# Substitutions in a minibinder against an ASCH domain-containing protein

Target, an ASCH domain-containing protein: MNEQIKQYWHEFCQKHNLDYETPVEAWAFGATQKDADELASLVDKGIKTATTSAYELYSKDETVPKTGEWSIILDGNQQPVCVIRECCVEIIPYNLISKEHAYHEGEGDRSYEHWRRVHDDFFTREYKEVGKEFYPQAPMVCEVFEKVE

Starting binder, 74 residues: MTMDQWYAVRNRMKALAKLAGFSYPLTDEEIEELREKARAFAKSKGWTDEDAEEAIDLNLELYEENGSFAPAKI

In the starting model, the binder's first helix stretches from target Gln33 and Gln78 to Glu129 and Val130. Its tail lies among target Trp27, Phe122 and Phe123, and its loops meet target Glu62. All structures and outcomes here come from computer prediction, not from experiment.

Each round alters the running best, initially the starting binder.

## Round 1: K73I

Problem: Binder Lys73 lies against target Trp27, Phe29 and Thr51 and forms a salt bridge with Glu143. Is K73I neutral for binding?

Solution: No, it is predicted to be detrimental and is dropped. Isoleucine keeps the aromatic contacts and a backbone hydrogen bond to target Gly30, so the lost salt bridge is the likely cost.

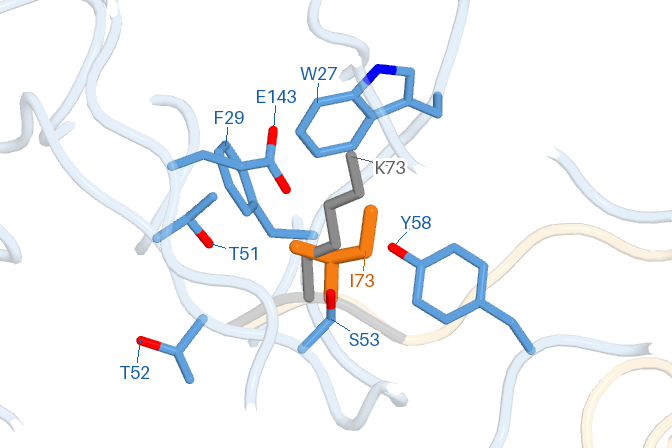
K73I near target Trp27, Phe29 and Glu143, with the old side chain gray, the new one orange and target residues blue. Dashes in these pictures mark polar contacts in a single prediction; the text follows the consensus of the predictions, so the two can differ.

## Round 2: R10P

Problem: Binder Arg10, in the first helix, hydrogen-bonds to the backbone of target Gly30. Would R10P help or hurt?

Solution: It hurts predicted binding badly and is discarded. The binder cannot be placed reliably, perhaps because proline disrupts the helix.

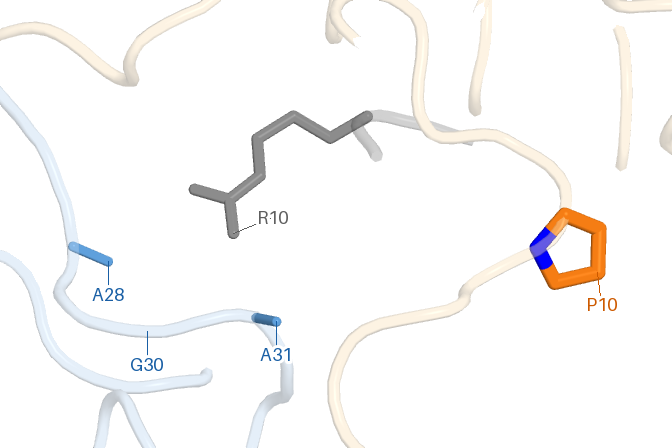
R10P overlaid on the earlier pose, near target Gly30 and Ala31.

## Round 3: A15M/A72Y/K73Y

Problem: Binder Ala15 touches target Glu129, Ala72 touches target Phe122, and Lys73 pairs with target Glu143. Would you expect A15M/A72Y/K73Y to loosen the binder's hold?

Solution: Yes, the modelled hold loosens greatly, and the set is dropped. No dependable pose emerges. Two tyrosines may crowd the tail, and the lysine's charge is gone, but neither effect is isolated.

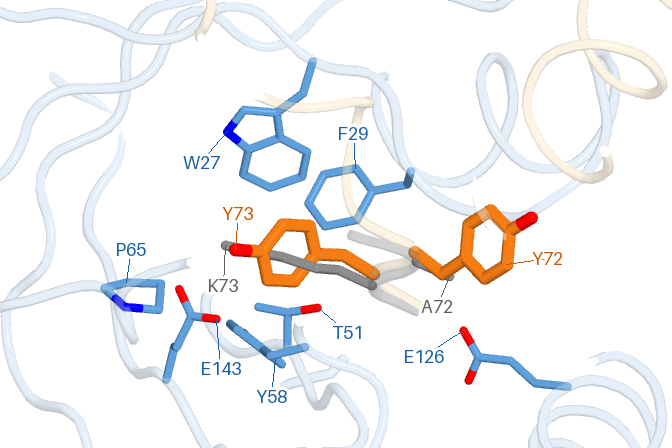
K73Y and A72Y near target Trp27, Glu126 and Glu143.

## Round 4: W6Y

Problem: Binder Trp6, in the first helix, rests against target Gln78. Is the W6Y version a better binder than the running best?

Solution: Yes, it is predicted to bind better and becomes the running best. Tyr6 keeps the contact and adds a hydrogen bond to target Gln78, whose amide probably suits a ring bearing a hydroxyl.

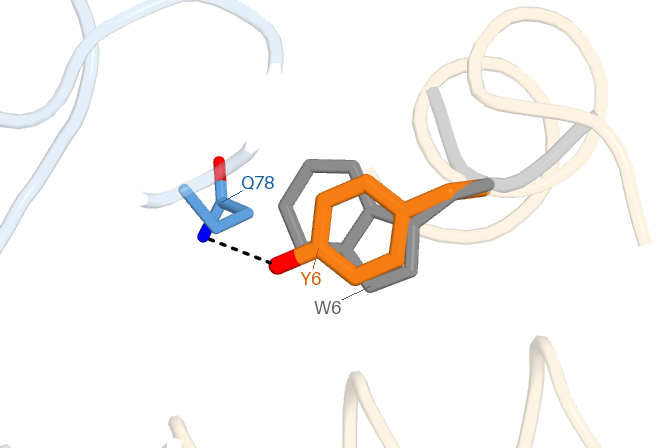
W6Y beside target Gln78.

## Round 5: Y6F/K18R/A72F

Problem: Binder Tyr6 hydrogen-bonds to target Gln78, and Lys18 to the target backbone at Glu56 and Tyr58. Binder Ala72 touches target Phe122. How is binding affected by Y6F/K18R/A72F?

Solution: Very negatively in the prediction, so none is kept. Phe6 loses its hydrogen bond, Arg18 bonds instead to target Leu57, Ser59 and Glu62, and Phe72 also reaches target Ala31 and Glu126. The new contacts apparently fail to compensate, though the blame cannot be divided.

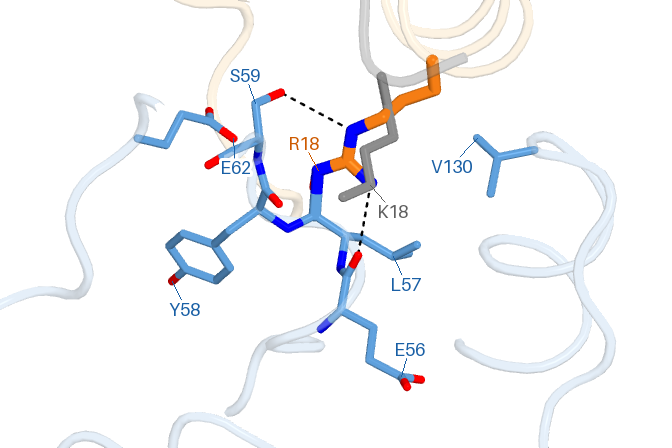
K18R among target Glu56, Leu57, Tyr58, Ser59 and Glu62.

## Round 6: L62H

Problem: Binder Leu62, in the third helix, only grazes target Ala26 and Gln78. Is L62H a neutral change?

Solution: No, it is computed to be detrimental, and leucine stays. His62 brushes only target Ala26, and binder Tyr7 loses touch with target Gly76. These small changes offer no clear explanation.

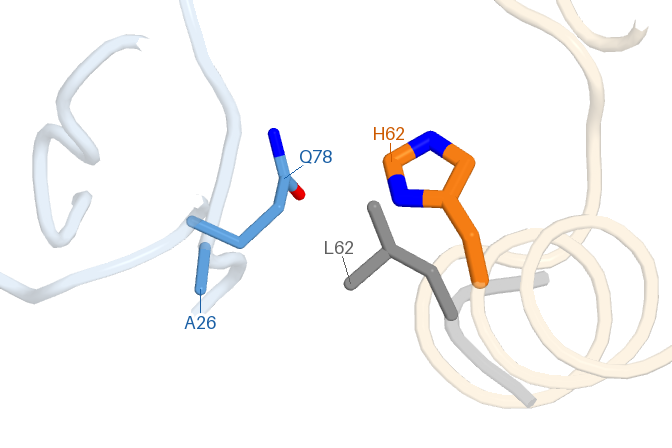
L62H near target Ala26 and Gln78.

## Round 7: Y7H/E65V/A70E

Problem: Binder Tyr7 lies against target Ala31, Thr32, Gln33 and Gly76 and hydrogen-bonds to Gln78. Binder Glu65 touches target Asn2, while Ala70 has no steady partner. Would Y7H/E65V/A70E help or hurt?

Solution: It hurts predicted binding and is dropped. The binder shifts, putting His7 by target Leu57, Val65 on target Ala31 and Thr32, and Glu70 near the like-charged target Glu62. Losing the tyrosine's contacts and adding repulsion may both contribute.

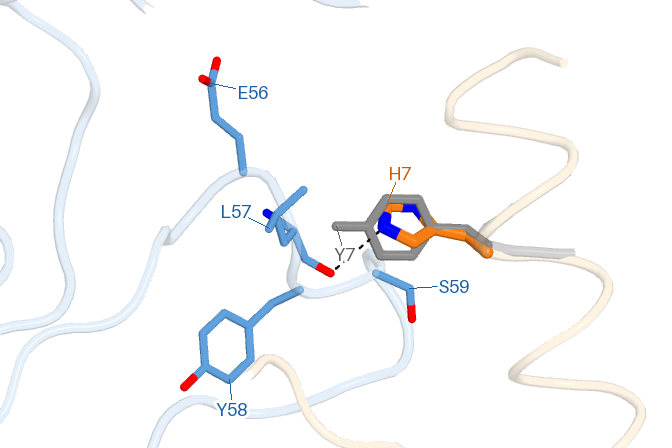
Y7H near target Leu57 and Ser59, with the old binder overlaid on the new pose.

## Round 8: N11D/F22I/E61S

Problem: Binder Asn11 hydrogen-bonds to the backbone of target Ala31, Phe22 grazes target Ser59, and Glu61 bonds to target Asn2. Would you expect N11D/F22I/E61S to loosen the hold?

Solution: Yes, the predicted hold is far looser, and the set is discarded. No pose is trustworthy. One possible cause is that aspartate, unlike asparagine, cannot donate a side-chain hydrogen bond.

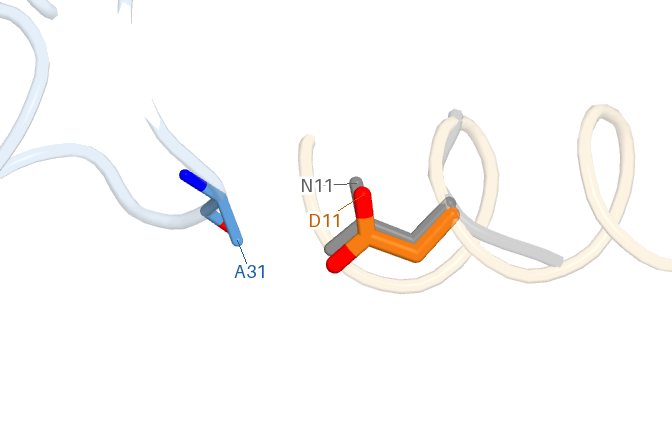
N11D overlaid on the earlier pose, beside target Ala31.

## Round 9: M3A/F22V/E61Q

Problem: Binder Met3 touches target Gln33 and Asn77, Phe22 skims target Ser59, and Glu61 bonds to target Asn2. Does M3A/F22V/E61Q make a better binder than the running best?

Solution: No, it is predicted to be much poorer and is dropped. Ala3 no longer reaches target Asn77, Gln61 loses its partner, and Val22 remains marginal. Either loss could matter.

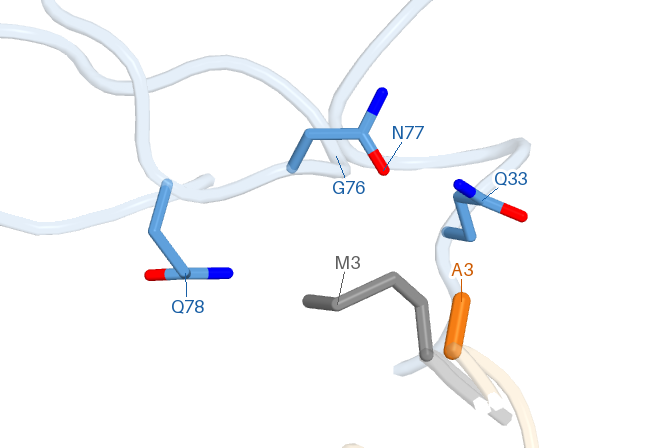
M3A near target Gln33 and Asn77.

## Round 10: L19F/F22D/I74E

Problem: Binder Leu19 touches target Val130, Phe22 grazes target Ser59, and the terminal Ile74 nestles against target His119, Phe122 and Phe123. How is binding affected by L19F/F22D/I74E?

Solution: Predicted binding suffers severely, and the set is rejected. The binder finds no reliable position. Putting a charge into the aromatic pocket is a plausible cause, though it is not tested alone.

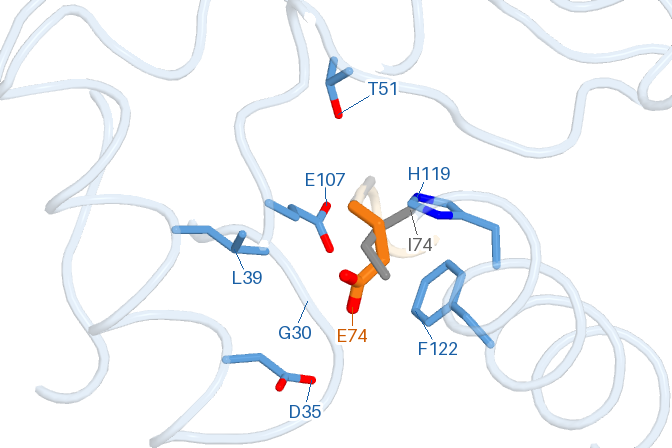
I74E near target Thr51, His119 and Phe122.

## Round 11: Y24L/E64N/A72Y

Problem: Binder Tyr24, in a loop, touches target Ser59 and Glu62. Binder Glu64 has no steady partner, and Ala72 meets target Phe122. Is Y24L/E64N/A72Y neutral?

Solution: No, it is predicted to be highly detrimental and is dropped. Leu24 keeps the same neighbours and Asn64 stays free. Tyr72 adds contacts with target Gly30, Ala31 and Glu126, but binder Ile74 loses target Phe123, suggesting that bulk may unseat the tail.

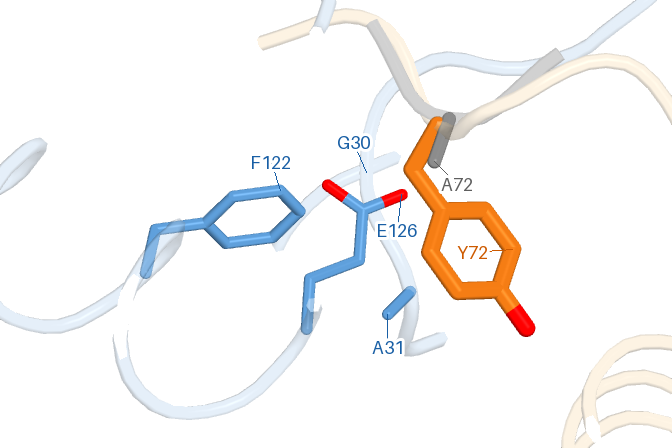
A72Y among target Gly30, Ala31, Phe122 and Glu126.

## Round 12: M1V

Problem: Binder Met1 makes no lasting contact with the target. Would M1V help or hurt?

Solution: It hurts in the prediction, so methionine stays. Val1 has no steady partner either, and the contacts do not explain the result.

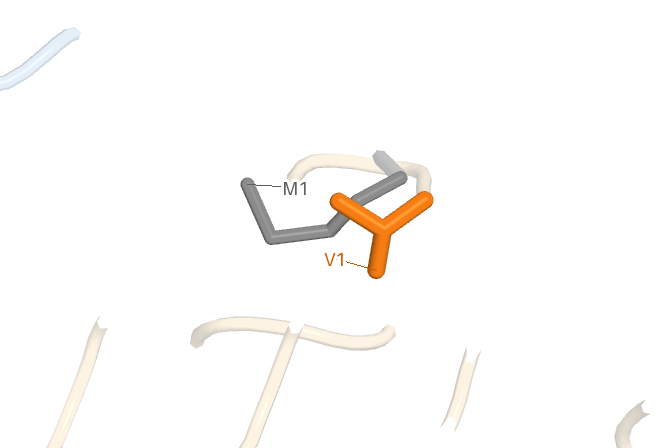
M1V, with no target residue close enough to draw.

## Round 13: Y6F/N11S/L62H

Problem: Binder Tyr6 and Asn11 hydrogen-bond to target Gln78 and Ala31 respectively, while Leu62 skims target Ala26 and Gln78. Would you expect Y6F/N11S/L62H to loosen the hold?

Solution: Yes, the computed hold loosens sharply, and none is kept. His62 gains a hydrogen bond to target Gln78, but those from binder positions 6 and 11 vanish, probably a poor trade.

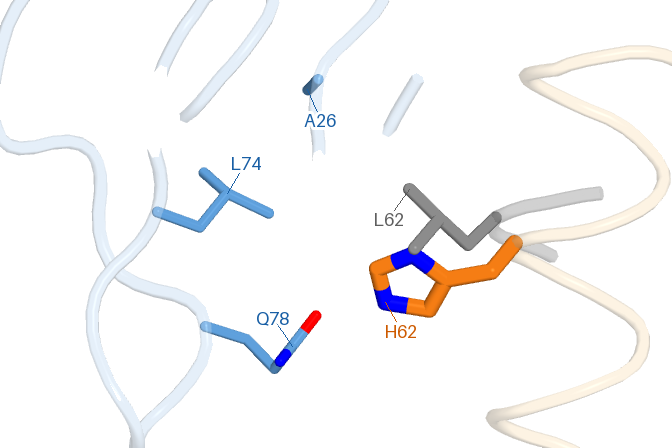
L62H near target Ala26, Leu74 and Gln78.

## Round 14: N11S/Y24F/L62E

Problem: Binder Asn11 bonds to target Ala31, Tyr24 touches target Ser59 and Glu62, and binder Leu62 sits at the interface's edge. Is the N11S/Y24F/L62E version better than the running best?

Solution: No, it is modelled as a poorer binder and is dropped. Ser11 only brushes the target, Phe24 loses target Glu62, and binder Glu62 stays peripheral. Binder Tyr6, Lys18 and Asn66 also lose hydrogen bonds, which may outweigh gains elsewhere.

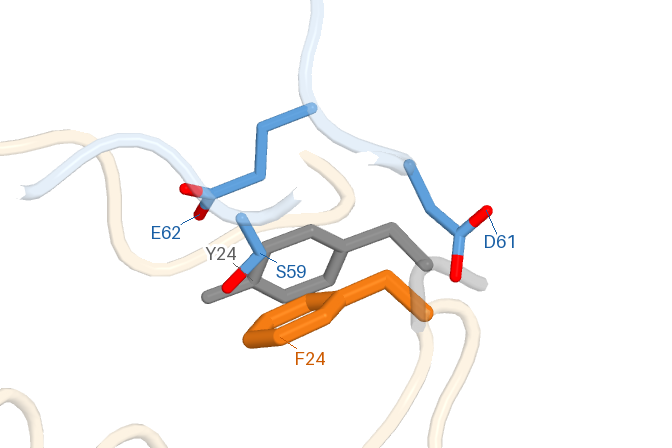
Y24F near target Ser59, Asp61 and Glu62.

## Round 15: N11P

Problem: Binder Asn11 touches target Ala31 from within the first helix and bonds to its backbone. How is binding affected by N11P?

Solution: Very negatively, by prediction, so asparagine stays. No credible pose remains. Proline cannot supply the side-chain hydrogen bond and probably distorts the helix too.

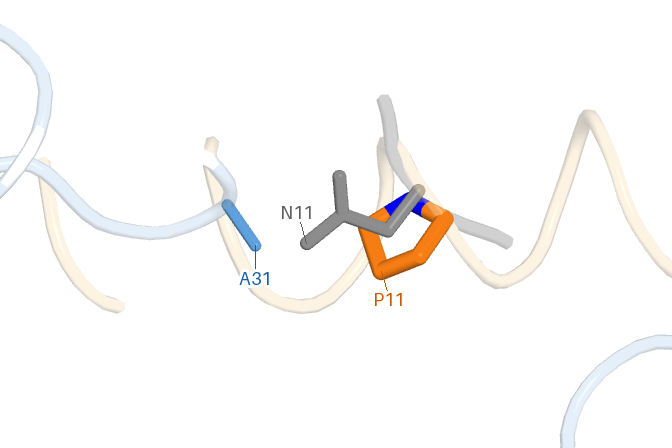
N11P beside target Ala31.

## Round 16: R12F/E61Q/K73Y

Problem: Binder Arg12 and Lys73 form salt bridges with target Glu129 and Glu143 respectively, and binder Glu61 bonds to target Asn2. Is R12F/E61Q/K73Y neutral?

Solution: No, the predicted harm is large, and the set is discarded. The binder's placement becomes uncertain. Removing positive charges that face an acidic surface is a likely reason.

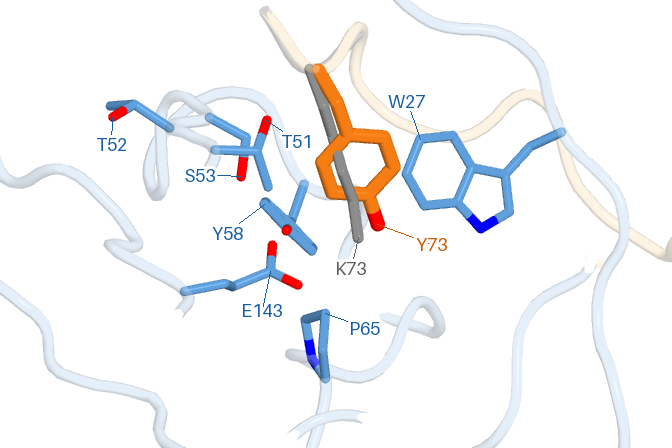
K73Y near target Trp27, Thr51 and Glu143.

## Round 17: A72D

Problem: Binder Ala72, in the tail, rests on target Phe122. Would A72D help or hurt?

Solution: It hurts modelled binding and is dropped. Asp72 gains contacts with target Gly30 and Ala31 and a backbone hydrogen bond to Glu126, but sits near that glutamate's negative charge. Repulsion may contribute, as may size, since every variant with a larger residue here fares worse.

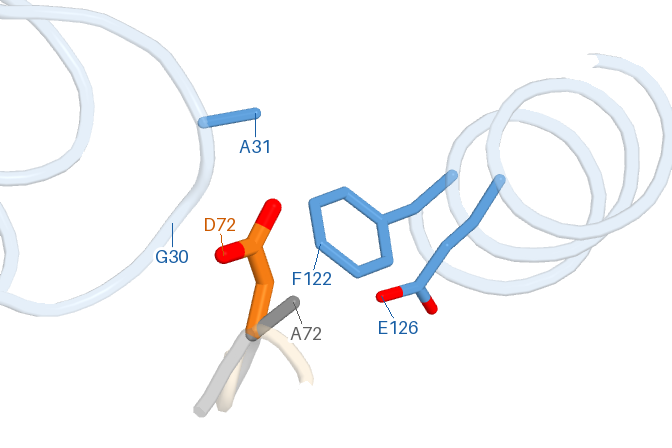
A72D among target Gly30, Ala31, Phe122 and Glu126.

## Round 18: R10Y/A15N/S68H

Problem: In the running best, binder Arg10 only grazes target Ala28, Ala15 touches target Glu129, and the loop residue Ser68 hydrogen-bonds to target Glu62. Would you expect R10Y/A15N/S68H to loosen the hold?

Solution: No, the predicted hold tightens, and this becomes the running best. His68 hydrogen-bonds to both target Glu25 and Glu62, Asn15 touches target Glu129 and Val130, and binder Tyr10 has no steady partner. Binder Lys14 also gains a salt bridge with target Glu126. Any of these additions may help.

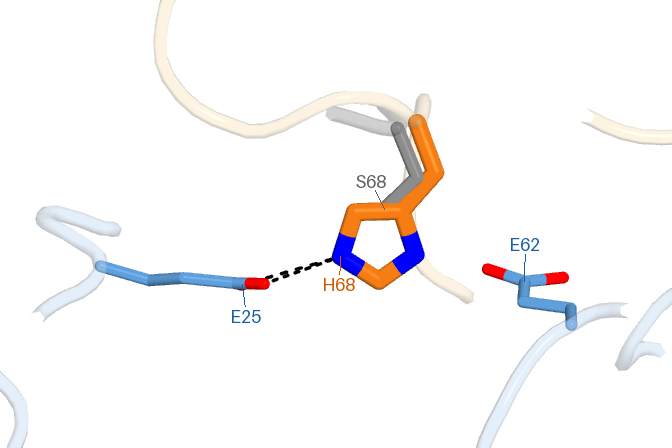
S68H with target Glu25 and Glu62.

## Round 19: H68S

Problem: Binder His68 bridges target Glu25 and Glu62. Is the H68S version a better binder than the running best?

Solution: No, it is predicted to be poorer, so histidine stays. Serine keeps target Glu62 but loses Glu25. This reversal isolates a contribution from His68, probably owed to its longer reach.

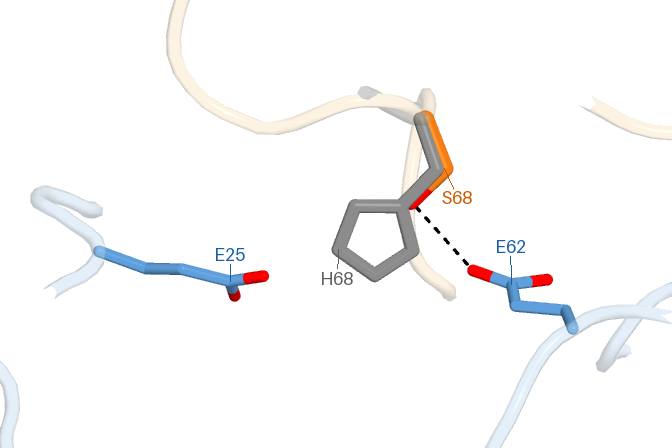
H68S with target Glu25 and Glu62.

## The overall best design

The best design carries W6Y/R10Y/A15N/S68H. It is predicted to bind far better than the start, with a confidently modelled interface.

Final sequence: MTMDQYYAVYNRMKNLAKLAGFSYPLTDEEIEELREKARAFAKSKGWTDEDAEEAIDLNLELYEENGHFAPAKI

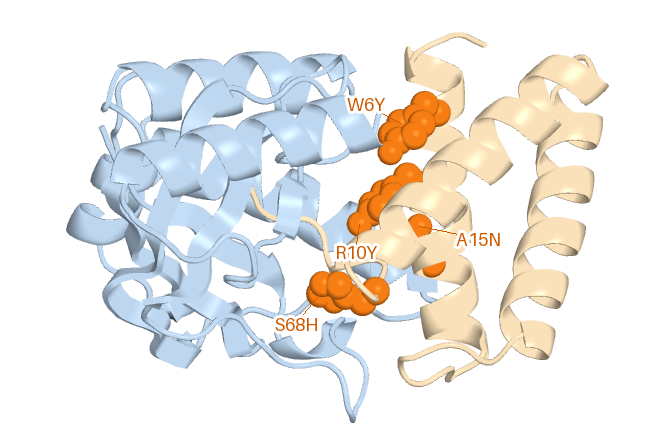
The final complex, with the target pale blue, the binder pale orange and the side chains that differ from the start as orange spheres.

## What this target wants from a binder

The predictions favor hydrogen-bond donors and positive charges facing the target's glutamates. The clearest cases are binder His68, spanning target Glu25 and Glu62, and binder Lys73, lying along target Trp27 to reach Glu143. Around that lysine they favor a small Ala72 and a hydrophobic Ile74 against the target's aromatic pocket, although the isoleucine is only changed alongside other residues.

On the binder's first helix, they favor Tyr6 bonding to target Gln78, with less direct support for Tyr7 beside it and for Asn11 and Lys18 bonding to the target backbone. Binder Tyr10 and Asn15 are carried along without evidence of individual benefit.

The predictions disfavor proline in the first helix, acidic or bulky aromatic replacements in the tail, and the loss of salt bridges. Extra contacts alone do not ensure a better design, and even peripheral binder residues such as Met1 and Leu62 can be costly to replace.